Q: What surface of the target does the binder cover? The target is a DUF86 domain-containing protein from Methanosarcinales, and the binder is a nanobody, numbered sequentially rather than by an antibody scheme.

Target sequence: MPKKRDINLFFADILEAIDKIKEYTHGMGYEEFIRDKKTQDAVVRNLEIIGEAAKNIPDDVKEKYPEVNWKAITGMRDKLIHEYFGVSNPIVWETIAGDIPAFEAQIKEILETGKNTEVKGTLKSLRQKAEALGLTEEDVEKEIKAHRRKNEIRGFGMGTL

Starting nanobody: QVQLQESGGGLVQAGGSLRLSCAASERSFSINVMGWFRQAPGREREFLAQITSVLGITYYAESVKDRTTISRDNAKNTVYLEMNNLNADDTGIYFCAAGSRGAGTGPEYYDYWGQGTQVTVSS

Structure prediction before any mutation:
Amino acid sequence: MPKKRDINLFFADILEAIDKIKEYTHGMGYEEFIRDKKTQDAVVRNLEIIGEAAKNIPDDVKEKYPEVNWKAITGMRDKLIHEYFGVSNPIVWETIAGDIPAFEAQIKEILETGKNTEVKGTLKSLRQKAEALGLTEEDVEKEIKAHRRKNEIRGFGMGTL
Amino acid sequence: QVQLQESGGGLVQAGGSLRLSCAASERSFSINVMGWFRQAPGREREFLAQITSVLGITYYAESVKDRTTISRDNAKNTVYLEMNNLNADDTGIYFCAAGSRGAGTGPEYYDYWGQGTQVTVSS
Repeated sequence: MPKKRDINLFFADILEAIDKIKEYTHGMGYEEFIRDKKTQDAVVRNLEIIGEAAKNIPDDVKEKYPEVNWKAITGMRDKLIHEYFGVSNPIVWETIAGDIPAFEAQIKEILETGKNTEVKGTLKSLRQKAEALGLTEEDVEKEIKAHRRKNEIRGFGMGTL
Repeated sequence: QVQLQESGGGLVQAGGSLRLSCAASERSFSINVMGWFRQAPGREREFLAQITSVLGITYYAESVKDRTTISRDNAKNTVYLEMNNLNADDTGIYFCAAGSRGAGTGPEYYDYWGQGTQVTVSS
């Protein structure tokens, strides 16, 4: 089984949990948030899911992206819960309003960079095969265009809050 | 109302470093990110770096990321900017800013601004 199967699998649970936080707090301001216990609990659960999913990312993957503060993400629960005061809803709000969008942007940039590297690797493989088969560069370019259309990502990762 | 106060500006020789501080007068739930901008005369404010309030997630402008570090001390409500290998193009007014959003880098994402501190790099 390939060891580099799909970086998307490591980040899928993180992005899903972020999307749920966005859905649950859509159109909500701070004052509404602190009065809505169900939403608070749902948000905290998804923040814990994010931290746990980040713990499951292999260390060799994390080492490729040192710009991400993996220790902060995996230890996020400790920042949200004070030993004597319980969950701090102001800190939860600060986290989902500032830190989570910033982390999402980092993850989406990582995924976009990975797709560009995959495209470059695919071009090398296609050219090697074309040489072995005697195909022209025009034939290779047609396959490249077909591959790009199949895998094109619209700008979801960096453009919206 | 939150007030931001920059310090640490002044005259620096080319090839040198700057170290700026920005103290916020209070912690506020509406301050979810703090950042640094700069402005040369006749130019628009240029984003340099930002840091988020809880997890300390950083983001840097591509043009300066290899020589710039943003950090924070939550106990002091203070954010720091270090920049190395300065040149004449780094001359300008450096502004601390604070805002309620963590995903945008334009000035429109920042609600509070300091007065700015002048940094001048001698050639």

A: It covers a largely helical patch that mixes nonpolar residues, such as the target's Tyr30, Met76, Ile91 and Phe103, with the acidic Glu94 and Asp99. All three CDR loops reach it. Every structure and outcome here is computed, with each mutation's effect inferred from how the modelled interface rates, and none is measured. Each design is compared with the reference, the best design up to that point.

Q: With I57H in CDR2, would the binder be expected to hold the target more firmly?

A: No, far less firmly. The binder's Ile57 rests against the target's Asp99, Ala102 and Phe103, whereas the histidine design has no reliable modelled placement. A polar ring probably suits this mostly nonpolar spot poorly. Ile57 stays.

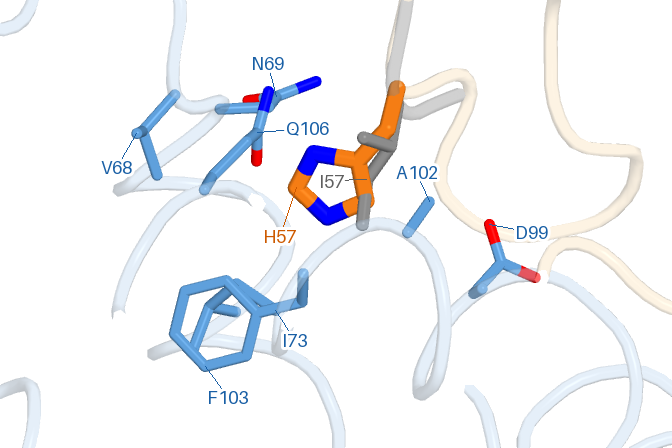
I57H near the target's Asp99, Ala102 and Phe103, with the old side chain gray, the new one orange and target residues blue. Here and below, any dashes link polar atoms that lie close in one sampled model; some don't hold up in repeat predictions, and the text doesn't count them.

Q: Should the L55K design, also altered in CDR2, bind worse than the reference?

A: Yes, it is predicted to bind far worse. The binder's Leu55 lies against the target's Ala72, Met76 and Asp99, and its backbone hydrogen bonds to Asp99. With lysine, no dependable arrangement emerges. The likely cost is putting a charge among nonpolar side chains, even with an acid nearby.

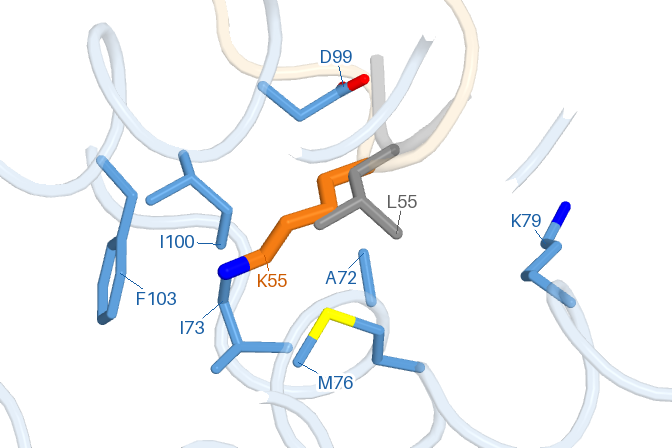
L55K laid onto the earlier design's pose, near the target's Ala72, Met76 and Asp99.

Q: Is N32R, in CDR1, a stronger or weaker binder in the prediction?

A: Much weaker. The binder's Asn32 touches the target's Ala97; arginine reaches Gly98 too, and the binder shifts. Its Val54 gains contact with the target's Asp99, and its Leu55 with Asn69 and Thr95, but its Thr52 loses Gly98. Arginine may be too long to fit without disturbing CDR2.

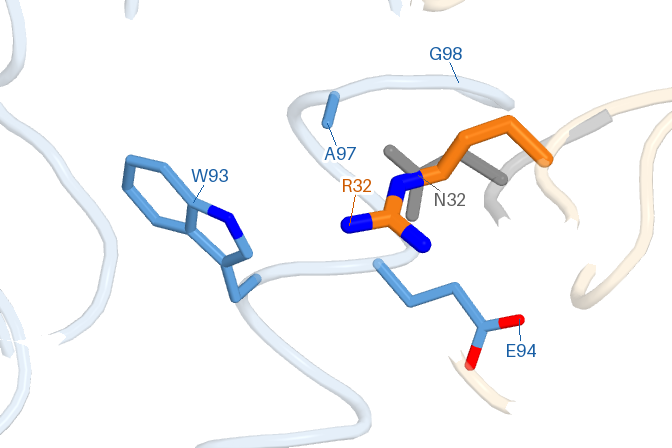
N32R beside the target's Ala97 and Gly98.

Q: Judge T52S in CDR2: does predicted binding drop?

A: Yes, steeply. The binder's Thr52 hydrogen bonds to the target's Asp99 and sits against both Gly98 and Asp99. Serine keeps the Asp99 interactions but loses Gly98. Since it lacks only threonine's methyl group, that group's close fit seems to matter alongside the hydroxyl. The starting design remains the reference.

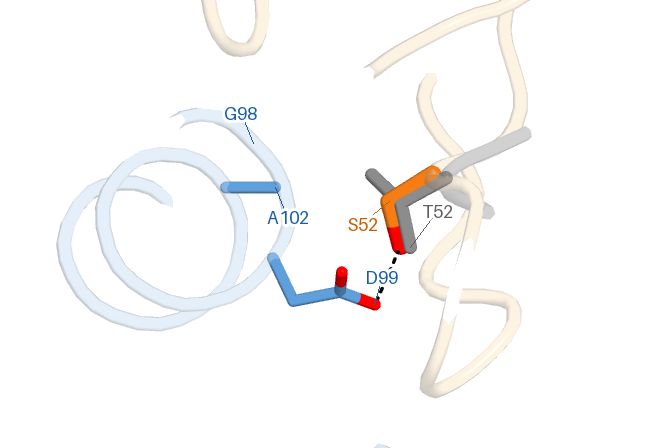
T52S beside the target's Gly98 and Asp99.

Q: Briefly: F29W in CDR1 and predicted binding?

A: It improves. The binder's Phe29 leans on the target's Tyr30, and tryptophan keeps that contact while adding Trp93. The larger ring system plausibly covers more of this aromatic surface. F29W is carried forward into the reference.

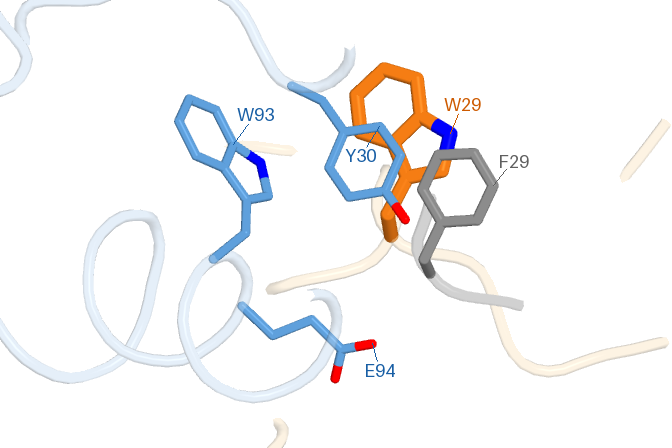
F29W with the target's Tyr30 and Trp93.

Q: With Trp29 in place, would N32R be expected to give a firmer hold?

A: No, a far looser one. The binder's Asn32 now touches the target's Glu94 and Ala97, but the arginine design cannot be placed with confidence. A neighbouring acid might seem a natural partner for arginine, yet opposite charges help only if the side chain fits, and here it apparently does not.

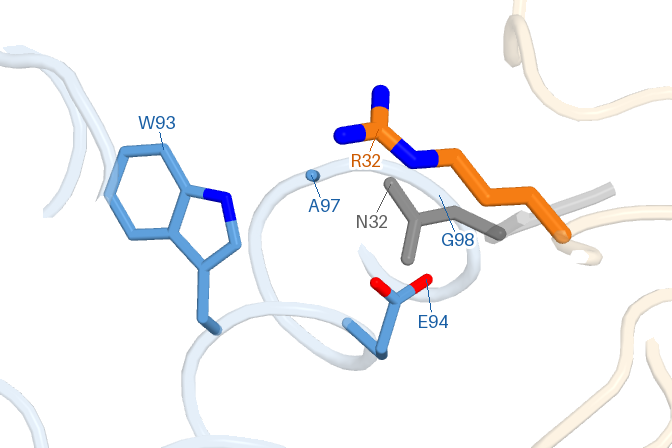
N32R near the target's Glu94 and Ala97.

Q: Should N32T bind worse than the reference?

A: No, it is predicted to bind better. Threonine touches the same target residues as asparagine, Glu94 and Ala97, while the binder settles a little differently. The contacts alone do not explain the gain, though a compact, branched side chain may fit more comfortably. N32T joins F29W in the reference.

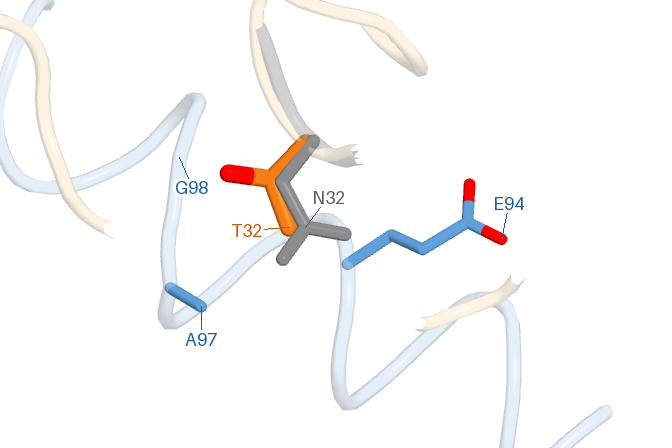
N32T near the target's Glu94 and Ala97, with the old binder laid onto the new pose.

Q: Is T105L, in CDR3, predicted to be stronger or weaker?

A: Neither, about on par. Neither threonine nor leucine makes lasting contact with the target. The binder shifts, and its Tyr59 comes to touch the target's Ala102 and hydrogen bond to the backbones of Ala102 and Gln106. Those additions bring no clear benefit, so Thr105 stays.

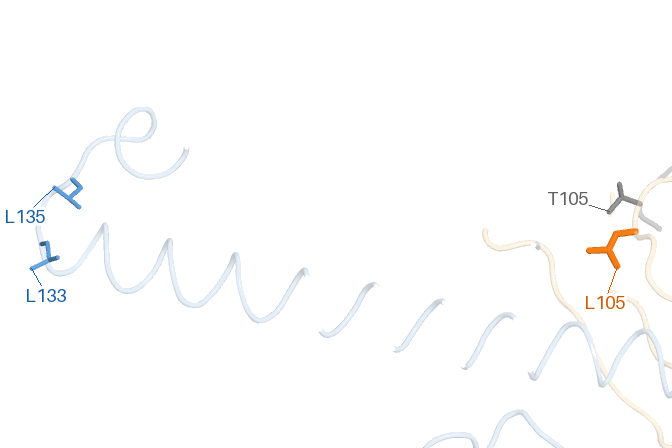
T105L with the target's Leu133 and Leu135.

Q: Judge Y59M in CDR2: does modelled binding drop?

A: No, it holds about steady. In the reference, the binder's Tyr59 has no consistent contact with the target, and methionine finds none either, although the pose moves. There seems to be little to gain or lose through this swap, and it is not kept.

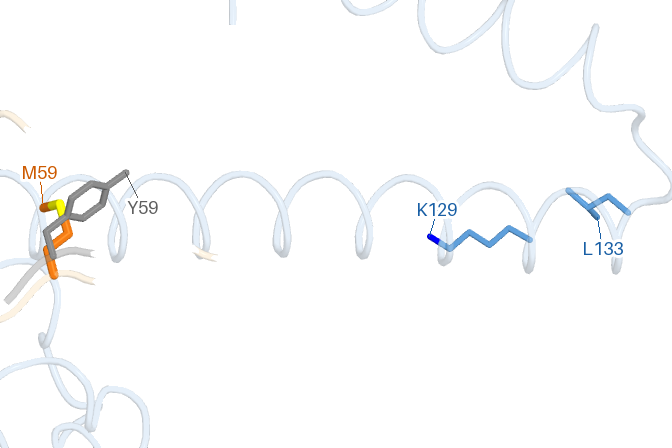
Y59M with the target's Lys129 and Leu133.

Q: Briefly: S53E in CDR2 and expected binding?

A: The mutation impairs it. The binder's Ser53 hydrogen bonds to the target's Glu94, while glutamate loses that bond and only grazes Asp99. The binder shifts, bringing its Ala103 against the target's Ala102, without making up the loss. The missing bond is a likely cause, perhaps compounded by placing an acid near two others.

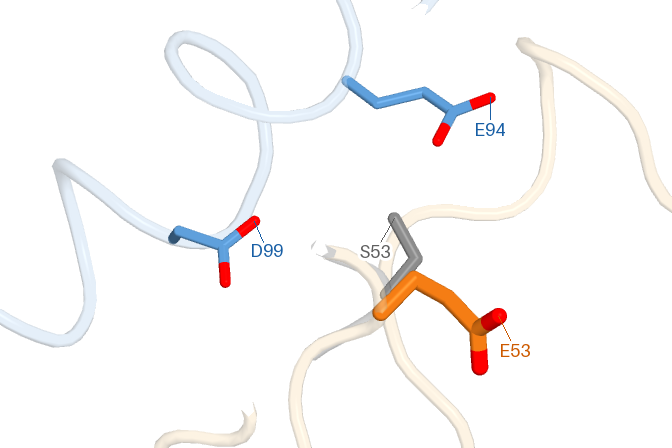
S53E near the target's Glu94 and Asp99.

Q: Would I57D make the modelled binder hold on more firmly?

A: No, far less firmly. As with histidine, no trustworthy bound arrangement appears. Aspartate removes the nonpolar bulk that the binder's Ile57 sets against the target's Ala102 and Phe103, and would bring a negative charge near Asp99. Both changes probably hurt.

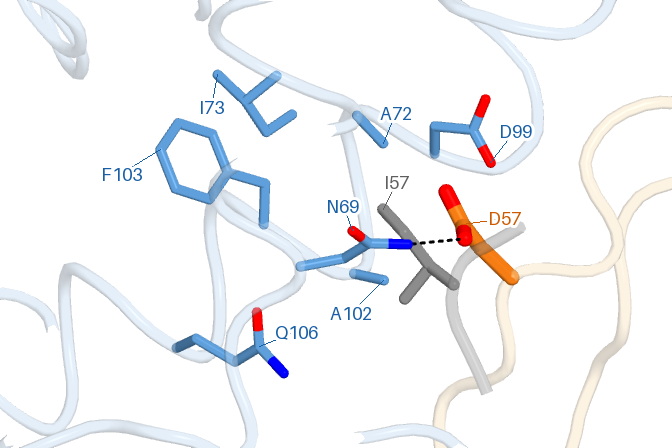
I57D near the target's Asp99, Ala102 and Phe103.

Q: Should A103P, in CDR3, bind worse than the reference?

A: No, better, according to the prediction. In the current reference the binder's Ala103 has no stable contact. Proline nestles against the target's Gly98, Pro101 and Ala102 as the pose adjusts. Its ring offers a compact nonpolar surface and may also stiffen the loop in a useful shape. The reference now carries F29W, N32T and A103P.

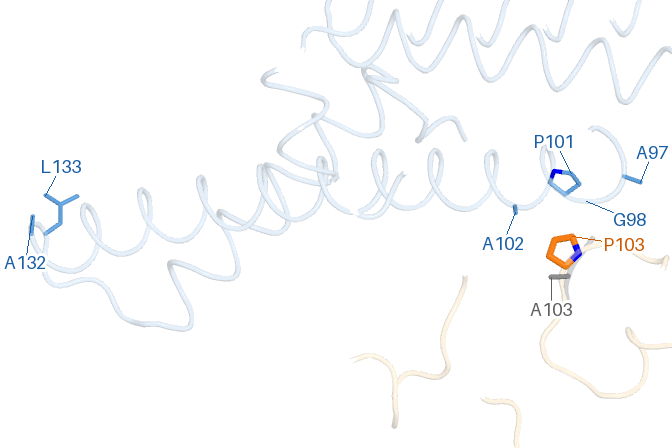
A103P with the target's Gly98, Pro101 and Ala102.

Q: Is I31L, in CDR1, expected to be stronger or weaker?

A: Weaker. The binder's Ile31 only brushes the target's Glu94, and leucine makes no regular contact. Elsewhere, the binder's Val54 loses touch with the target's Lys79. So little direct contact hardly explains the result; isoleucine's branching may help support the loops. Ile31 stays.

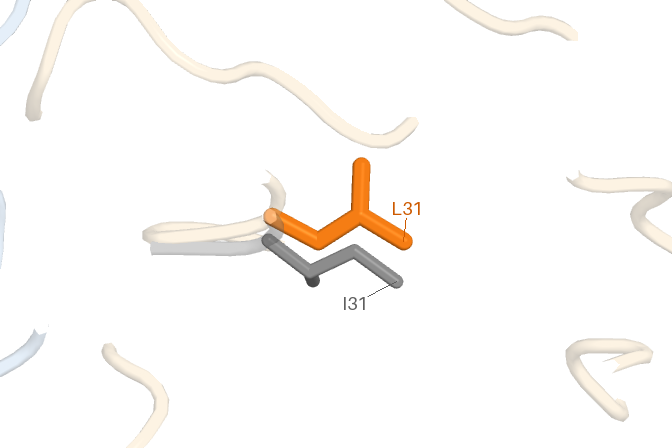
I31L, with no target residue close enough to be drawn.

Q: Judge I57M: does predicted binding drop?

A: Yes, it drops, though less sharply than with histidine or aspartate. Methionine keeps the target's Ala102 and Phe103 and reaches Asn69 and Ile73, but gives up Asp99. The binder's Gly56 gains a backbone hydrogen bond to Asp99, while its Val54 loses the target's Lys79. Nonpolar character seems necessary here, with isoleucine's shorter, branched shape fitting better than a flexible chain.

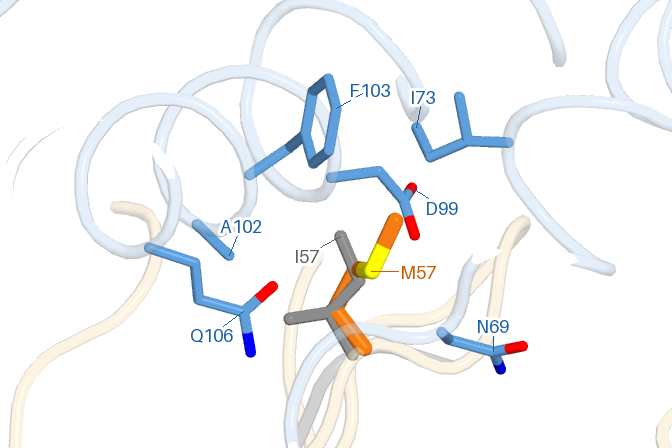
I57M among the target's Asn69, Ile73, Asp99, Ala102 and Phe103.

Q: Briefly: T32R and modelled binding?

A: The mutation impairs it badly. The binder's Thr32 sits on the target's Ala97, and arginine extends to Gly98. Meanwhile the binder's Ser53 loses its hydrogen bond to Glu94, and its Pro103 loses Gly98. Arginine has fared poorly here in each background, consistent with a long side chain crowding its neighbours.

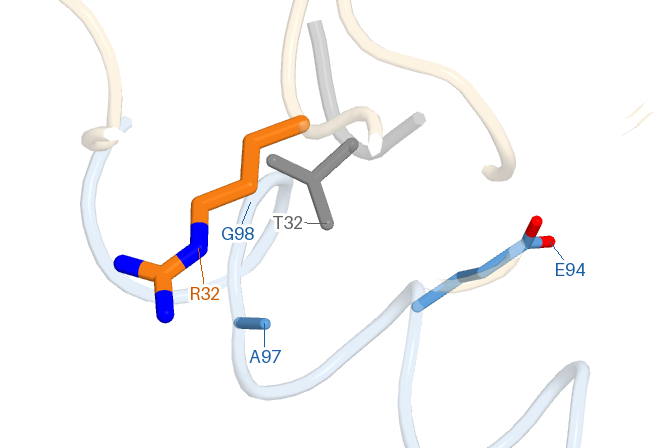
T32R near the target's Glu94, Ala97 and Gly98.

Q: With S53Y, would the binder be predicted to hold on more firmly?

A: No, less firmly. Tyrosine lies against the target's Glu94 but does not reproduce serine's hydrogen bond. The binder's Trp29 gains contacts with the target's Pro90, Ile91 and Glu94, yet these do not compensate. Glutamate and tyrosine both lose the same bond, suggesting that the position needs a hydroxyl held close to the backbone.

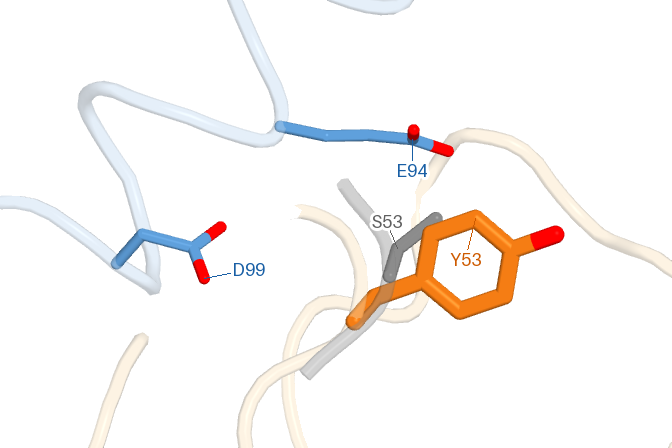
S53Y near the target's Glu94 and Asp99.

Q: Should P103M bind worse than the reference?

A: Yes, worse in the prediction. The binder's Pro103 touches the target's Gly98, Pro101 and Ala102, whereas methionine retains only Pro101. Like alanine before it, methionine makes fewer of these contacts, which points to proline's shape or rigidity rather than size. Pro103 stays.

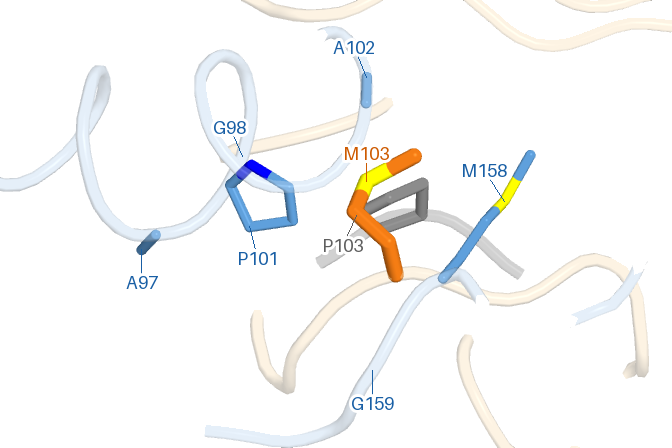
P103M with the target's Gly98, Pro101 and Ala102.

Q: Which design comes out best overall?

A: The one carrying F29W, N32T and A103P. It is predicted to bind far better than the start and has a confidently modelled interface, though whether it really binds is unknown.

Final nanobody: QVQLQESGGGLVQAGGSLRLSCAASERSWSITVMGWFRQAPGREREFLAQITSVLGITYYAESVKDRTTISRDNAKNTVYLEMNNLNADDTGIYFCAAGSRGPGTGPEYYDYWGQGTQVTVSS

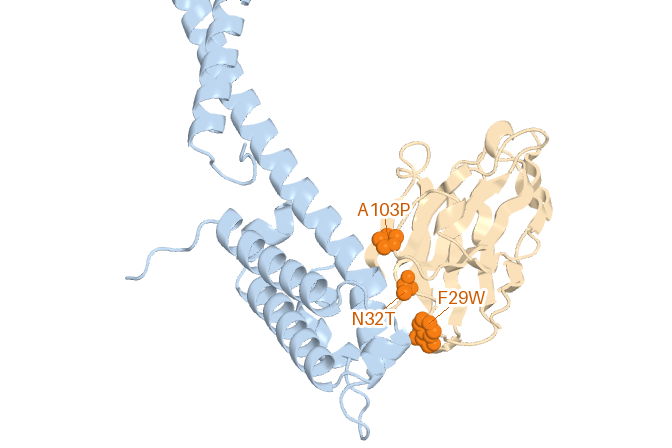
The whole final complex, with the target pale blue, the binder pale orange and the side chains that differ from the start as orange spheres.

Q: What does this target want from a binder?

A: The predictions favor a close-fitting CDR2 built around the target's Glu94 and Asp99. The binder's Thr52 supplies a hydroxyl for Asp99 and contact with Gly98, while Ser53 hydrogen bonds to Glu94. The backbones of Val54 and Leu55 also bond to Asp99. Nonpolar side chains surround these bonds: Val54 against the target's Lys79, Ile91, Glu94 and Thr95, Leu55 against Ala72 and Met76, and Ile57 against Ala102 and Phe103.

In CDR1, they favor a large aromatic at position 29 against the target's Tyr30, although the Trp93 contact is not retained in the final model. They also favor isoleucine at 31 and a compact threonine at 32, over Ala97. The binder's Arg27 forms a salt bridge with Glu94, but its contribution is untested. In CDR3, proline at 103 suits the target's Gly98, Pro101 and Ala102, while the swaps at binder positions 59 and 105 make little difference.

The predictions argue against lysine at binder position 55, polar or charged residues at 57, arginine at 32, larger residues at 53 and trimming Thr52 to serine. Methionine falls short at both 57 and 103. Extra contacts alone do not ensure better predicted binding, especially when they displace existing ones.